# Designing an antibody against a bacterial plasmid stabilization protein

The target was a bacterial plasmid stabilization system protein, and the binder was an antibody Fv with a heavy chain (HC) and a light chain (LC).

Target sequence: MKWSHTRRSRRDYDTAPSTVQAAFEKQLQLLLKDPHHPSLRTKKYQGADNIWQARVNRDWRFYFLIEANVYTILAIIPHPK

Starting design: VH: QVQLQESGAEVMKPGASVKISCKATGYTYTWDTVEWVKQRPGHGLEWIGEILISFGGTYYNEKFKGKATFTADTSSNTAYMQLSSLTSEDSAVYYCARTLRNDQYWGQGTTLTVSS VL: DIELTQSPATLSVTPGDSVSLSCRASQSIDDYLHWYQQKSHESPRLLIKYASTLESGIPSRFSGSGSGTDFTLSINSVETEDFGMYFCQQDLILPLTFGGGTKLEIK

Backbone model:
């Protein structure tokens, strides 16, 4: 699997705290290796658009699409609550 | 072919509210952001804010907080901006824009005229 | 808010001339600078993203350079369809901001 940013997710990453940047990079490598890794807590977020959610850390999530062999990162944002 | 269609021109009285729509056609995904931009002669382009349609997350430029409210209807792939308590300073052309993966699309613009 | 200062305000040229437009940011925005063209009565059109990446469908006579605070849009051999307004926009620090624009007009 390969991956890419969107314009939104690239900005999200670059403006996130450095701890979130590091955690996202680690979690992204796990996603590329094993999308079912327990640390990711991968789950479907929206059925119509095939949007998936995964964990960055306790307080942050990232969202992505799976299209062919590419994960397209949509957003990296704080988790509500 | 992707197109963003905004609602038609509006003439409003001071104190009223207006809701501008931005409908995407030729594209069924709603996972990107919709941005809103104001343009007045002599004031250039002003970024009002953005909404992540599928996630509902909004950001408002502080200058437009309390003035602009963003909503979306994912089933119709339509974003909305409501402007409240209209004054003559709200007279402008309003654009919506979307970045879908690597491509950016703009609405045709909505001209709002606020006059007594 | 990030201020973007564009210069010159107006640039009068003859078709075939090569030109450079400047955009200066009030603080570093890395390469998060985009260039737009806007013709009379039209929506803005993205030309260059991330300082130097040409948008799909944009003629190769357009190019961008710079990072940090100083950015340049270059047009090699201006064509008649290139006349209009040019805006830079930063896309790193919310709220997003635009420069005041440079008008490219026929001499």
């Amino acid at each position: 699997m390969k991956w890419s940013h969107t314009r939104r997710s690239r900005r999200d990453y670059d403006t996130a705290p450095s701890t979130v940047q590091a955690a996202f990079e680690k979690q992204l490598q796990l996603l590329l290796k094993d999308p079912h890794h327990p640390s990711l807590r991968t789950k479907k977020y929206q059925g119509a658009d095939n949007i998936w959610q995964a964990r960055v850390n306790r307080d942050w999530r990232f969202y992505f699409l799976i299209e062919a062999n590419v994960y397209t990162i949509l957003a990296i944002i704080p988790h509500p609550k | 072919q992707v197109q963003l269609q905004e609602s038609g021109a509006e003439v409003m009285k001071p104190g009223a509210s207006v809701k501008i729509s931005c409908k995407a056609t030729g594209y069924t995904y709603t996972w990107d952001t919709v941005e809103w931009v104001k343009q007045r002669p002599g004031h250039g382009l002003e970024w009002i804010g953005e909404i992540l349609i599928s996630f509902g997350g909004t950001y408002y430029n502080e200058k437009f907080k309390g003035k602009a409210t963003f909503t979306a209807d994912t089933s119709s792939n339509t974003a909305y901006m409501q402007l409240s308590s209209l004054t003559s300073e709200d007279s402008a052309v309003y654009y919506c824009a979307r970045t879908l993966r690597n491509d950016q699309y703009w609405g045709q613009g909505t001209t709002l005229t606020v006059s007594s | 808010d990030i201020e973007l200062t564009q210069s010159p305000a107006t640039l009068s040229v003859t078709p075939g001339d090569s030109v450079s437009l400047s955009c200066r940011a009030s603080q570093s925005i890395d390469d998060y600078l985009h260039w737009y063209q806007q013709k009379s009565h039209e929506s803005p059109r993205l030309l260059i993203k991330y300082a130097s990446t040409l948008e799909s469908g944009i003629p190769s006579r357009f190019s961008g350079s710079g990072s940090g605070t100083d950015f340049t849009l270059s047009i090699n051999s201006v064509e008649t369809e290139d006349f209009g307004m040019y805006f830079c926009q930063q896309d790193l620090i919310l709220p997003l901001t635009f420069g005041g624009g440079t008008k490219l007009e026929i001499k």

The site spanned a helix carrying R7, R8, R10, R11, D14 and T15, strands carrying Y63, L65, E67, L74, A75 and I77, and loop residues including T6, Y45 and I51. Numbering is sequential along each chain, and residues without an HC or LC label are the target's.

All structures and changes in binding here were computed, not measured. Each trial made one or more swaps in the template, the best design up to that point.

## The CDR-H2 tip and the CDR3 loops

Trial 1 made the swap HC F55L, and the binder ended up with about the same predicted binding. Phenylalanine had rested against Y45, I51, Y63 and L74, while the smaller leucine reached only Y45 and Y63. HC Y29 also lost touch with D49. The template was unchanged.

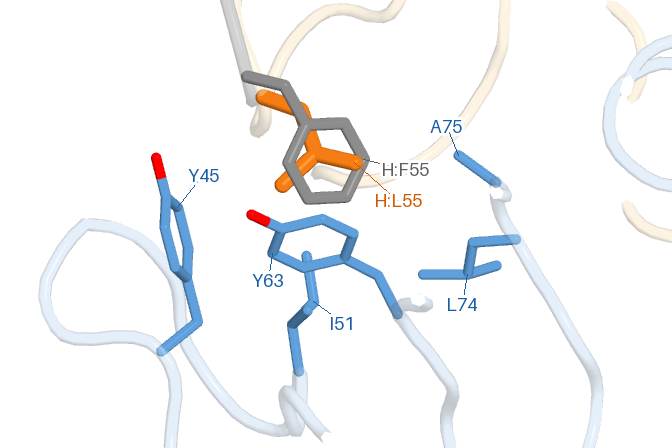
HC F55L near Y45, I51, Y63 and L74, with the old side chain gray, the new one orange and target residues blue. Throughout, dashed lines are the polar contacts of just the one model drawn; some don't hold up in repeat predictions, and the text doesn't count them.

In trial 2, swapping in HC T99W gave a stronger predicted binder. Both residues packed against R7, but tryptophan's broad ring probably suited the flat, charged end of arginine better. HC E35 gained a salt bridge to R7 and HC Y29 a hydrogen bond to E67, while LC H34 lost its hydrogen bond to R7. This became the template.

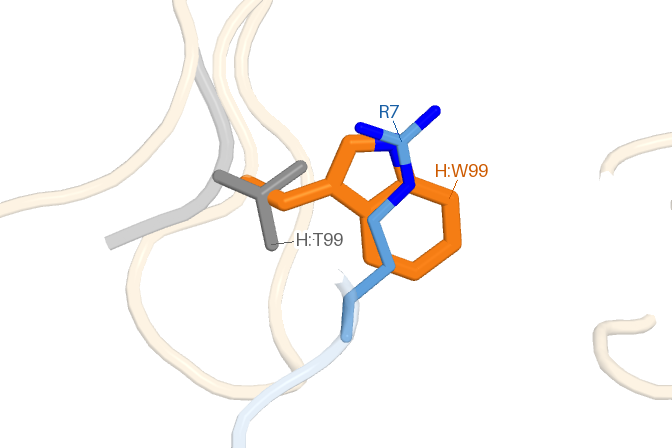
HC T99W beside R7.

Carrying HC V34A, HC W99L and LC D91N together, the trial 3 binder was predicted to bind much like the template. HC 34 stayed clear of the target, and leucine at HC 99 lay against R7 and R8. Neutralizing LC D91 traded salt bridges with R7 and R11 for a hydrogen bond to R11. The HC E35 bridge also went, while LC H34 regained R7. Gains and losses may have cancelled, and none of the swaps was kept.

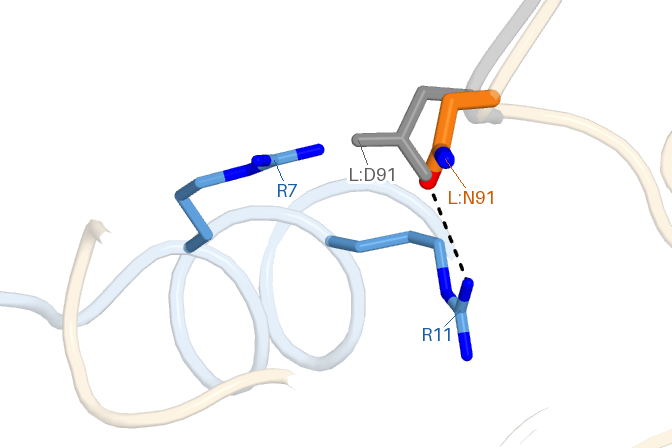
LC D91N with R7 and R11.

In trial 4, the modelled interaction suffered with LC L92G. Leucine had only grazed R11 and T15, and glycine kept just a faint touch on T15. However, LC Y32 stopped packing against R11, suggesting that the leucine helped support its neighbor.

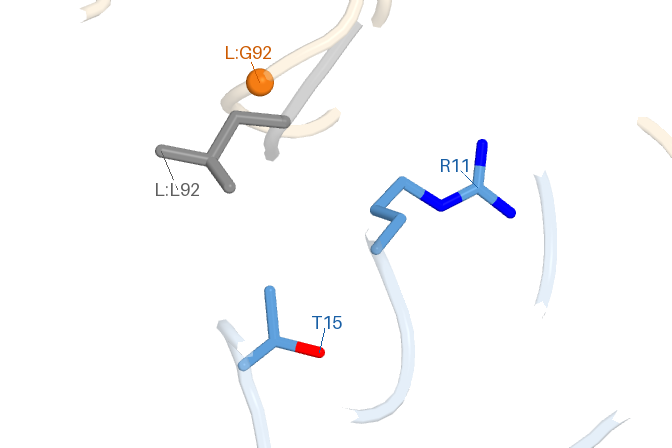
LC L92G near R11 and T15.

Trial 5 returned to HC F55L, now alongside HC W99, and predicted binding improved. As before, leucine kept Y45 and Y63 and gave up I51 and L74. This time no contact was lost elsewhere, though that hardly explains a gain. The swap joined the template, a reminder that an effect can depend on the rest of the design.

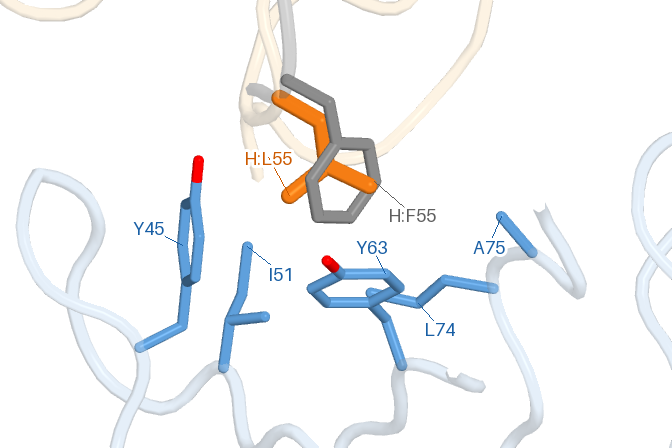
HC F55L near Y45, I51, Y63 and L74.

In trial 6, swapping in HC G57P, HC R101K and LC L94E strengthened predicted binding. Proline brushed I77, where glycine had made no steady contact, and lysine preserved arginine's salt bridge to E67. Glutamate replaced a leucine that merely skimmed R11 and formed salt bridges with R8 and R11. HC T33 also engaged R7 and R8, and HC E35 packed against R7. The added acid is an appealing explanation, but no swap was tested alone. All three entered the template.

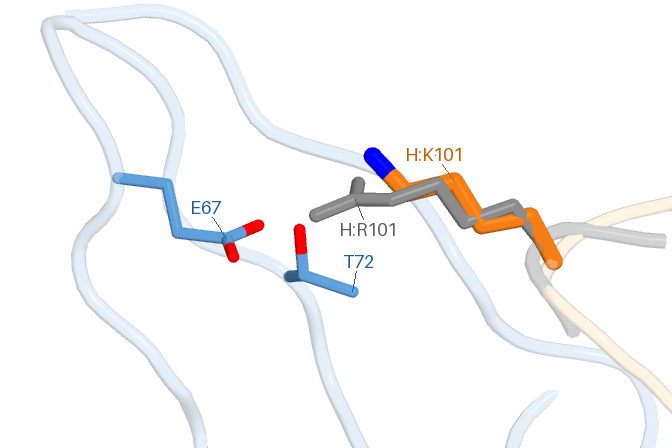
HC R101K with E67 and T72.

## Along the arginine helix and the neighboring strands

Carrying HC Y59K, the trial 7 binder was predicted to bind worse than the template. Lysine packed against R8 as tyrosine had, but brought positive charge close to R8 and R11. Repulsion was the likely problem, and both HC L52's packing and LC E94's salt bridge with R8 disappeared.

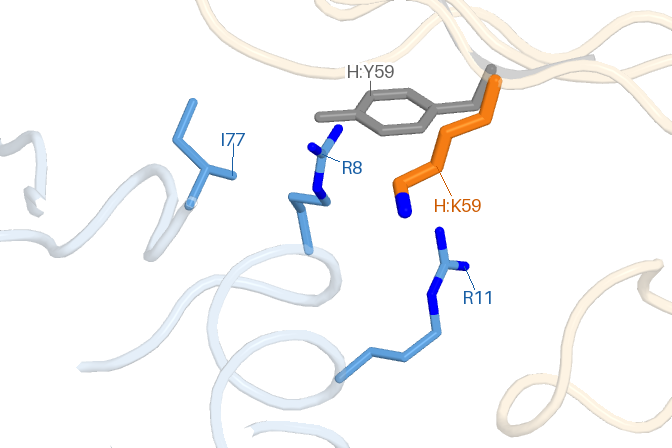
HC Y59K near R8, R11 and I77.

In trial 8, the computed interaction suffered when HC L55F restored the original residue. Phenylalanine spread across Y45, I51, Y63, L74 and A75, but lacked the hydrogen bond to Y45 that leucine's backbone made in this template. Perhaps the smaller side chain let the loop settle better here. More contact was not enough.

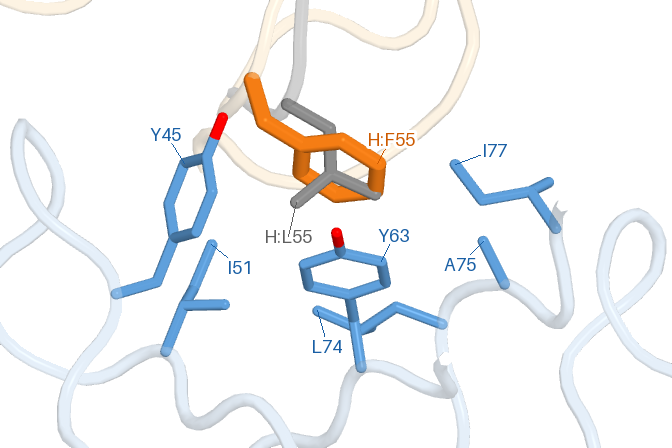
HC L55F among Y45, I51, Y63, L74 and A75.

As for LC Y32E in trial 9, predicted binding ended up worse. Tyrosine had lain along R10, R11 and D14, hydrogen bonding to D14 and the backbone of R10. Glutamate offered only a salt bridge to R10, and HC T33, HC E35 and HC E50 each lost a contact with R7. Opposite charge apparently could not replace a well-seated ring.

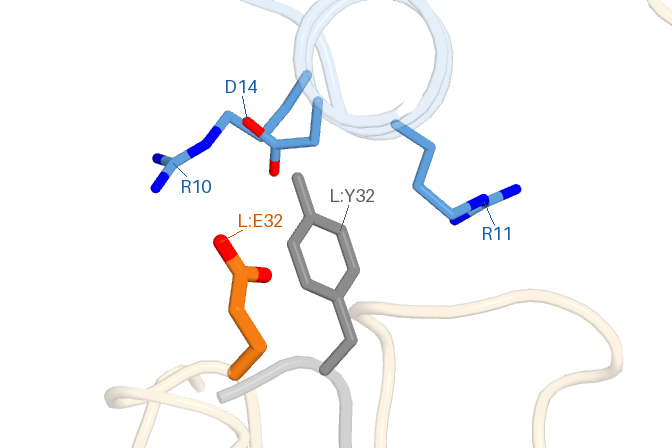
LC Y32E with R10, R11 and D14.

## The CDR-H1 edge

In trial 10, swapping in HC Y29W left an equally good predicted binder. Tyrosine by now only grazed E67, and tryptophan found no lasting contact, so there was apparently little to lose.

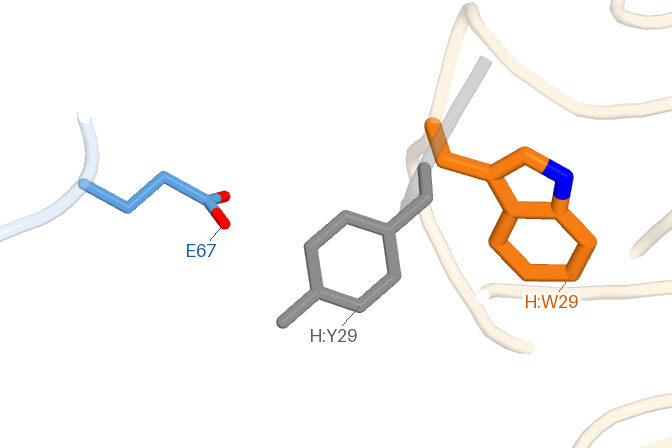
HC Y29W near E67.

Carrying HC Y29F, the trial 11 binder was also expected to bind like the template. Without the hydroxyl, the faint touch on E67 vanished, again suggesting that this position contributed little.

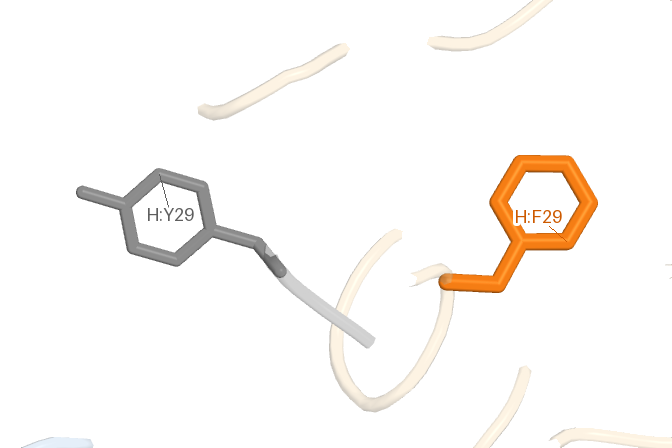
HC Y29F, with the old binder laid onto the new pose and no target residue close enough to draw.

In trial 12, the predicted interaction was essentially unaffected by HC W31F. Tryptophan had covered T6, L65 and L74, whereas phenylalanine held only L74, and HC E35 stopped packing against R7. A smaller ring seemed sufficient. None of these three CDR-H1 swaps was carried forward.

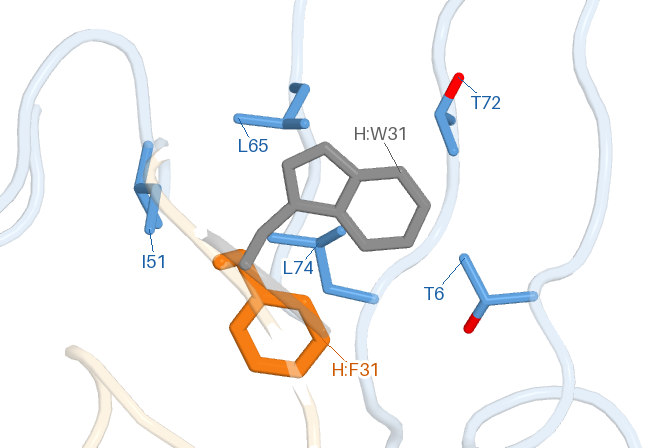
HC W31F near T6, L65 and L74.

## Across CDR-H2

Trial 13 made the swap HC E50K, and predicted binding ended up far worse. Glutamate had formed salt bridges with R7, R8 and R11. Lysine lost them all and put a like charge beside R7, and the antibody adopted a different pose. This acid probably anchored the binder on the helix.

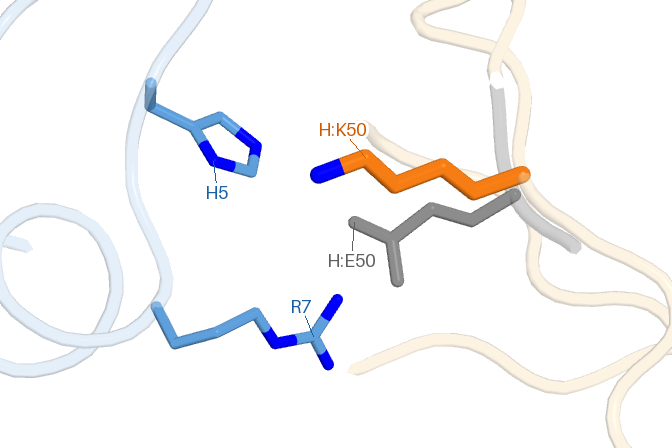
HC E50K near H5 and R7, with the old binder laid onto the new pose.

In trial 14, swapping in HC L55N weakened predicted binding. Leucine's packing on Y45 and Y63 and its backbone hydrogen bond gave way to glancing contact with Y45 and Q46. Asparagine is close to leucine in size, so its polarity was the likelier mismatch with these aromatic rings.

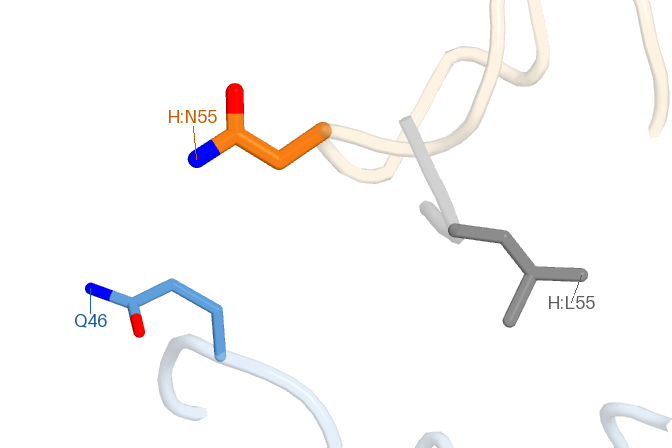
HC L55N near Q46, with the old binder laid onto the new pose.

Carrying HC L52T, the trial 15 binder fell below the template in predicted binding. Leucine had leaned on R8, whose long stem offers a nonpolar surface. Threonine made no steady contact and was probably too short.

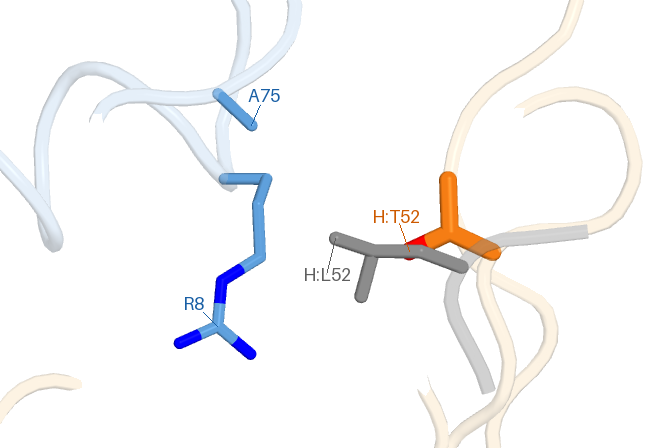
HC L52T near R8 and A75.

In trial 16, the modelled interaction was about the same with HC S54R. Serine had lightly touched Y45, A48 and I51, while arginine packed against D49 and I51 and formed a salt bridge with D49. Such a bridge at the rim may barely repay the cost of ordering a flexible side chain. The template stayed as it was.

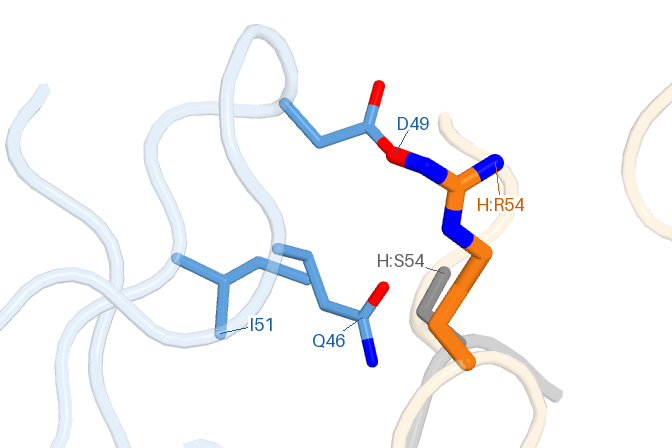
HC S54R with Q46, D49 and I51.

As for HC L52Y in trial 17, the binder ended up with weaker predicted binding. Tyrosine kept leucine's contact with R8, reached A75 and hydrogen bonded to the backbone of L74. Those contacts do not explain the decline, though together with the threonine result they suggest that leucine's size and shape suited this spot.

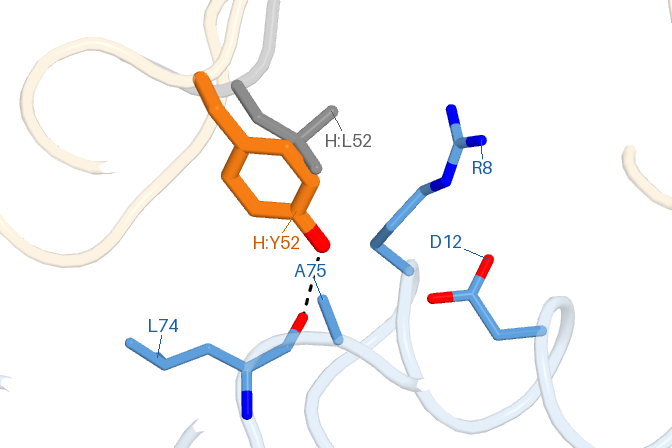
HC L52Y with R8, L74 and A75.

## The whole interface

The best design came from trial 6 and carried HC F55L, HC G57P, HC T99W, HC R101K and LC L94E. It was predicted to bind far better than the starting design, with a confidently modelled interface.

Final design: VH: QVQLQESGAEVMKPGASVKISCKATGYTYTWDTVEWVKQRPGHGLEWIGEILISLGPTYYNEKFKGKATFTADTSSNTAYMQLSSLTSEDSAVYYCARWLKNDQYWGQGTTLTVSS VL: DIELTQSPATLSVTPGDSVSLSCRASQSIDDYLHWYQQKSHESPRLLIKYASTLESGIPSRFSGSGSGTDFTLSINSVETEDFGMYFCQQDLIEPLTFGGGTKLEIK

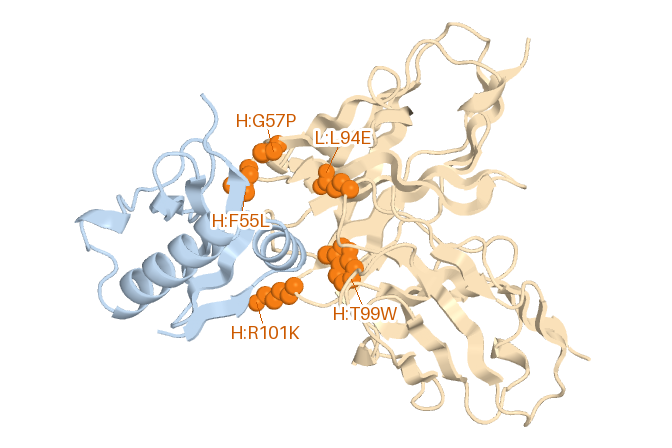
The final complex, with the target pale blue, the binder pale orange and side chains that differ from the start as orange spheres.

Above all, the predictions favored acids facing the target's arginine helix. HC E50 was central, bridging R7, R8 and R11, with HC E35, LC D31, LC D91 and LC E94 also pairing with the arginines. These arginines wanted packing partners too: tryptophan at HC 99 for R7, leucine at HC 52 and tyrosine at HC 59 for R8, and tyrosine at LC 32 along R10, R11 and D14.

Away from the helix, the favored design placed leucine at HC 55 against Y45 and Y63, an aromatic ring at HC 31 against L74, and a positive charge at HC 101 opposite E67. HC 29 and HC 54 tolerated the swaps tried.

The predictions argued against positive charge at HC 50 or HC 59, trading the LC 32 ring for an acid, and stripping LC 92 to glycine. They also disfavored threonine or tyrosine at HC 52 and, in the final setting, asparagine or phenylalanine at HC 55.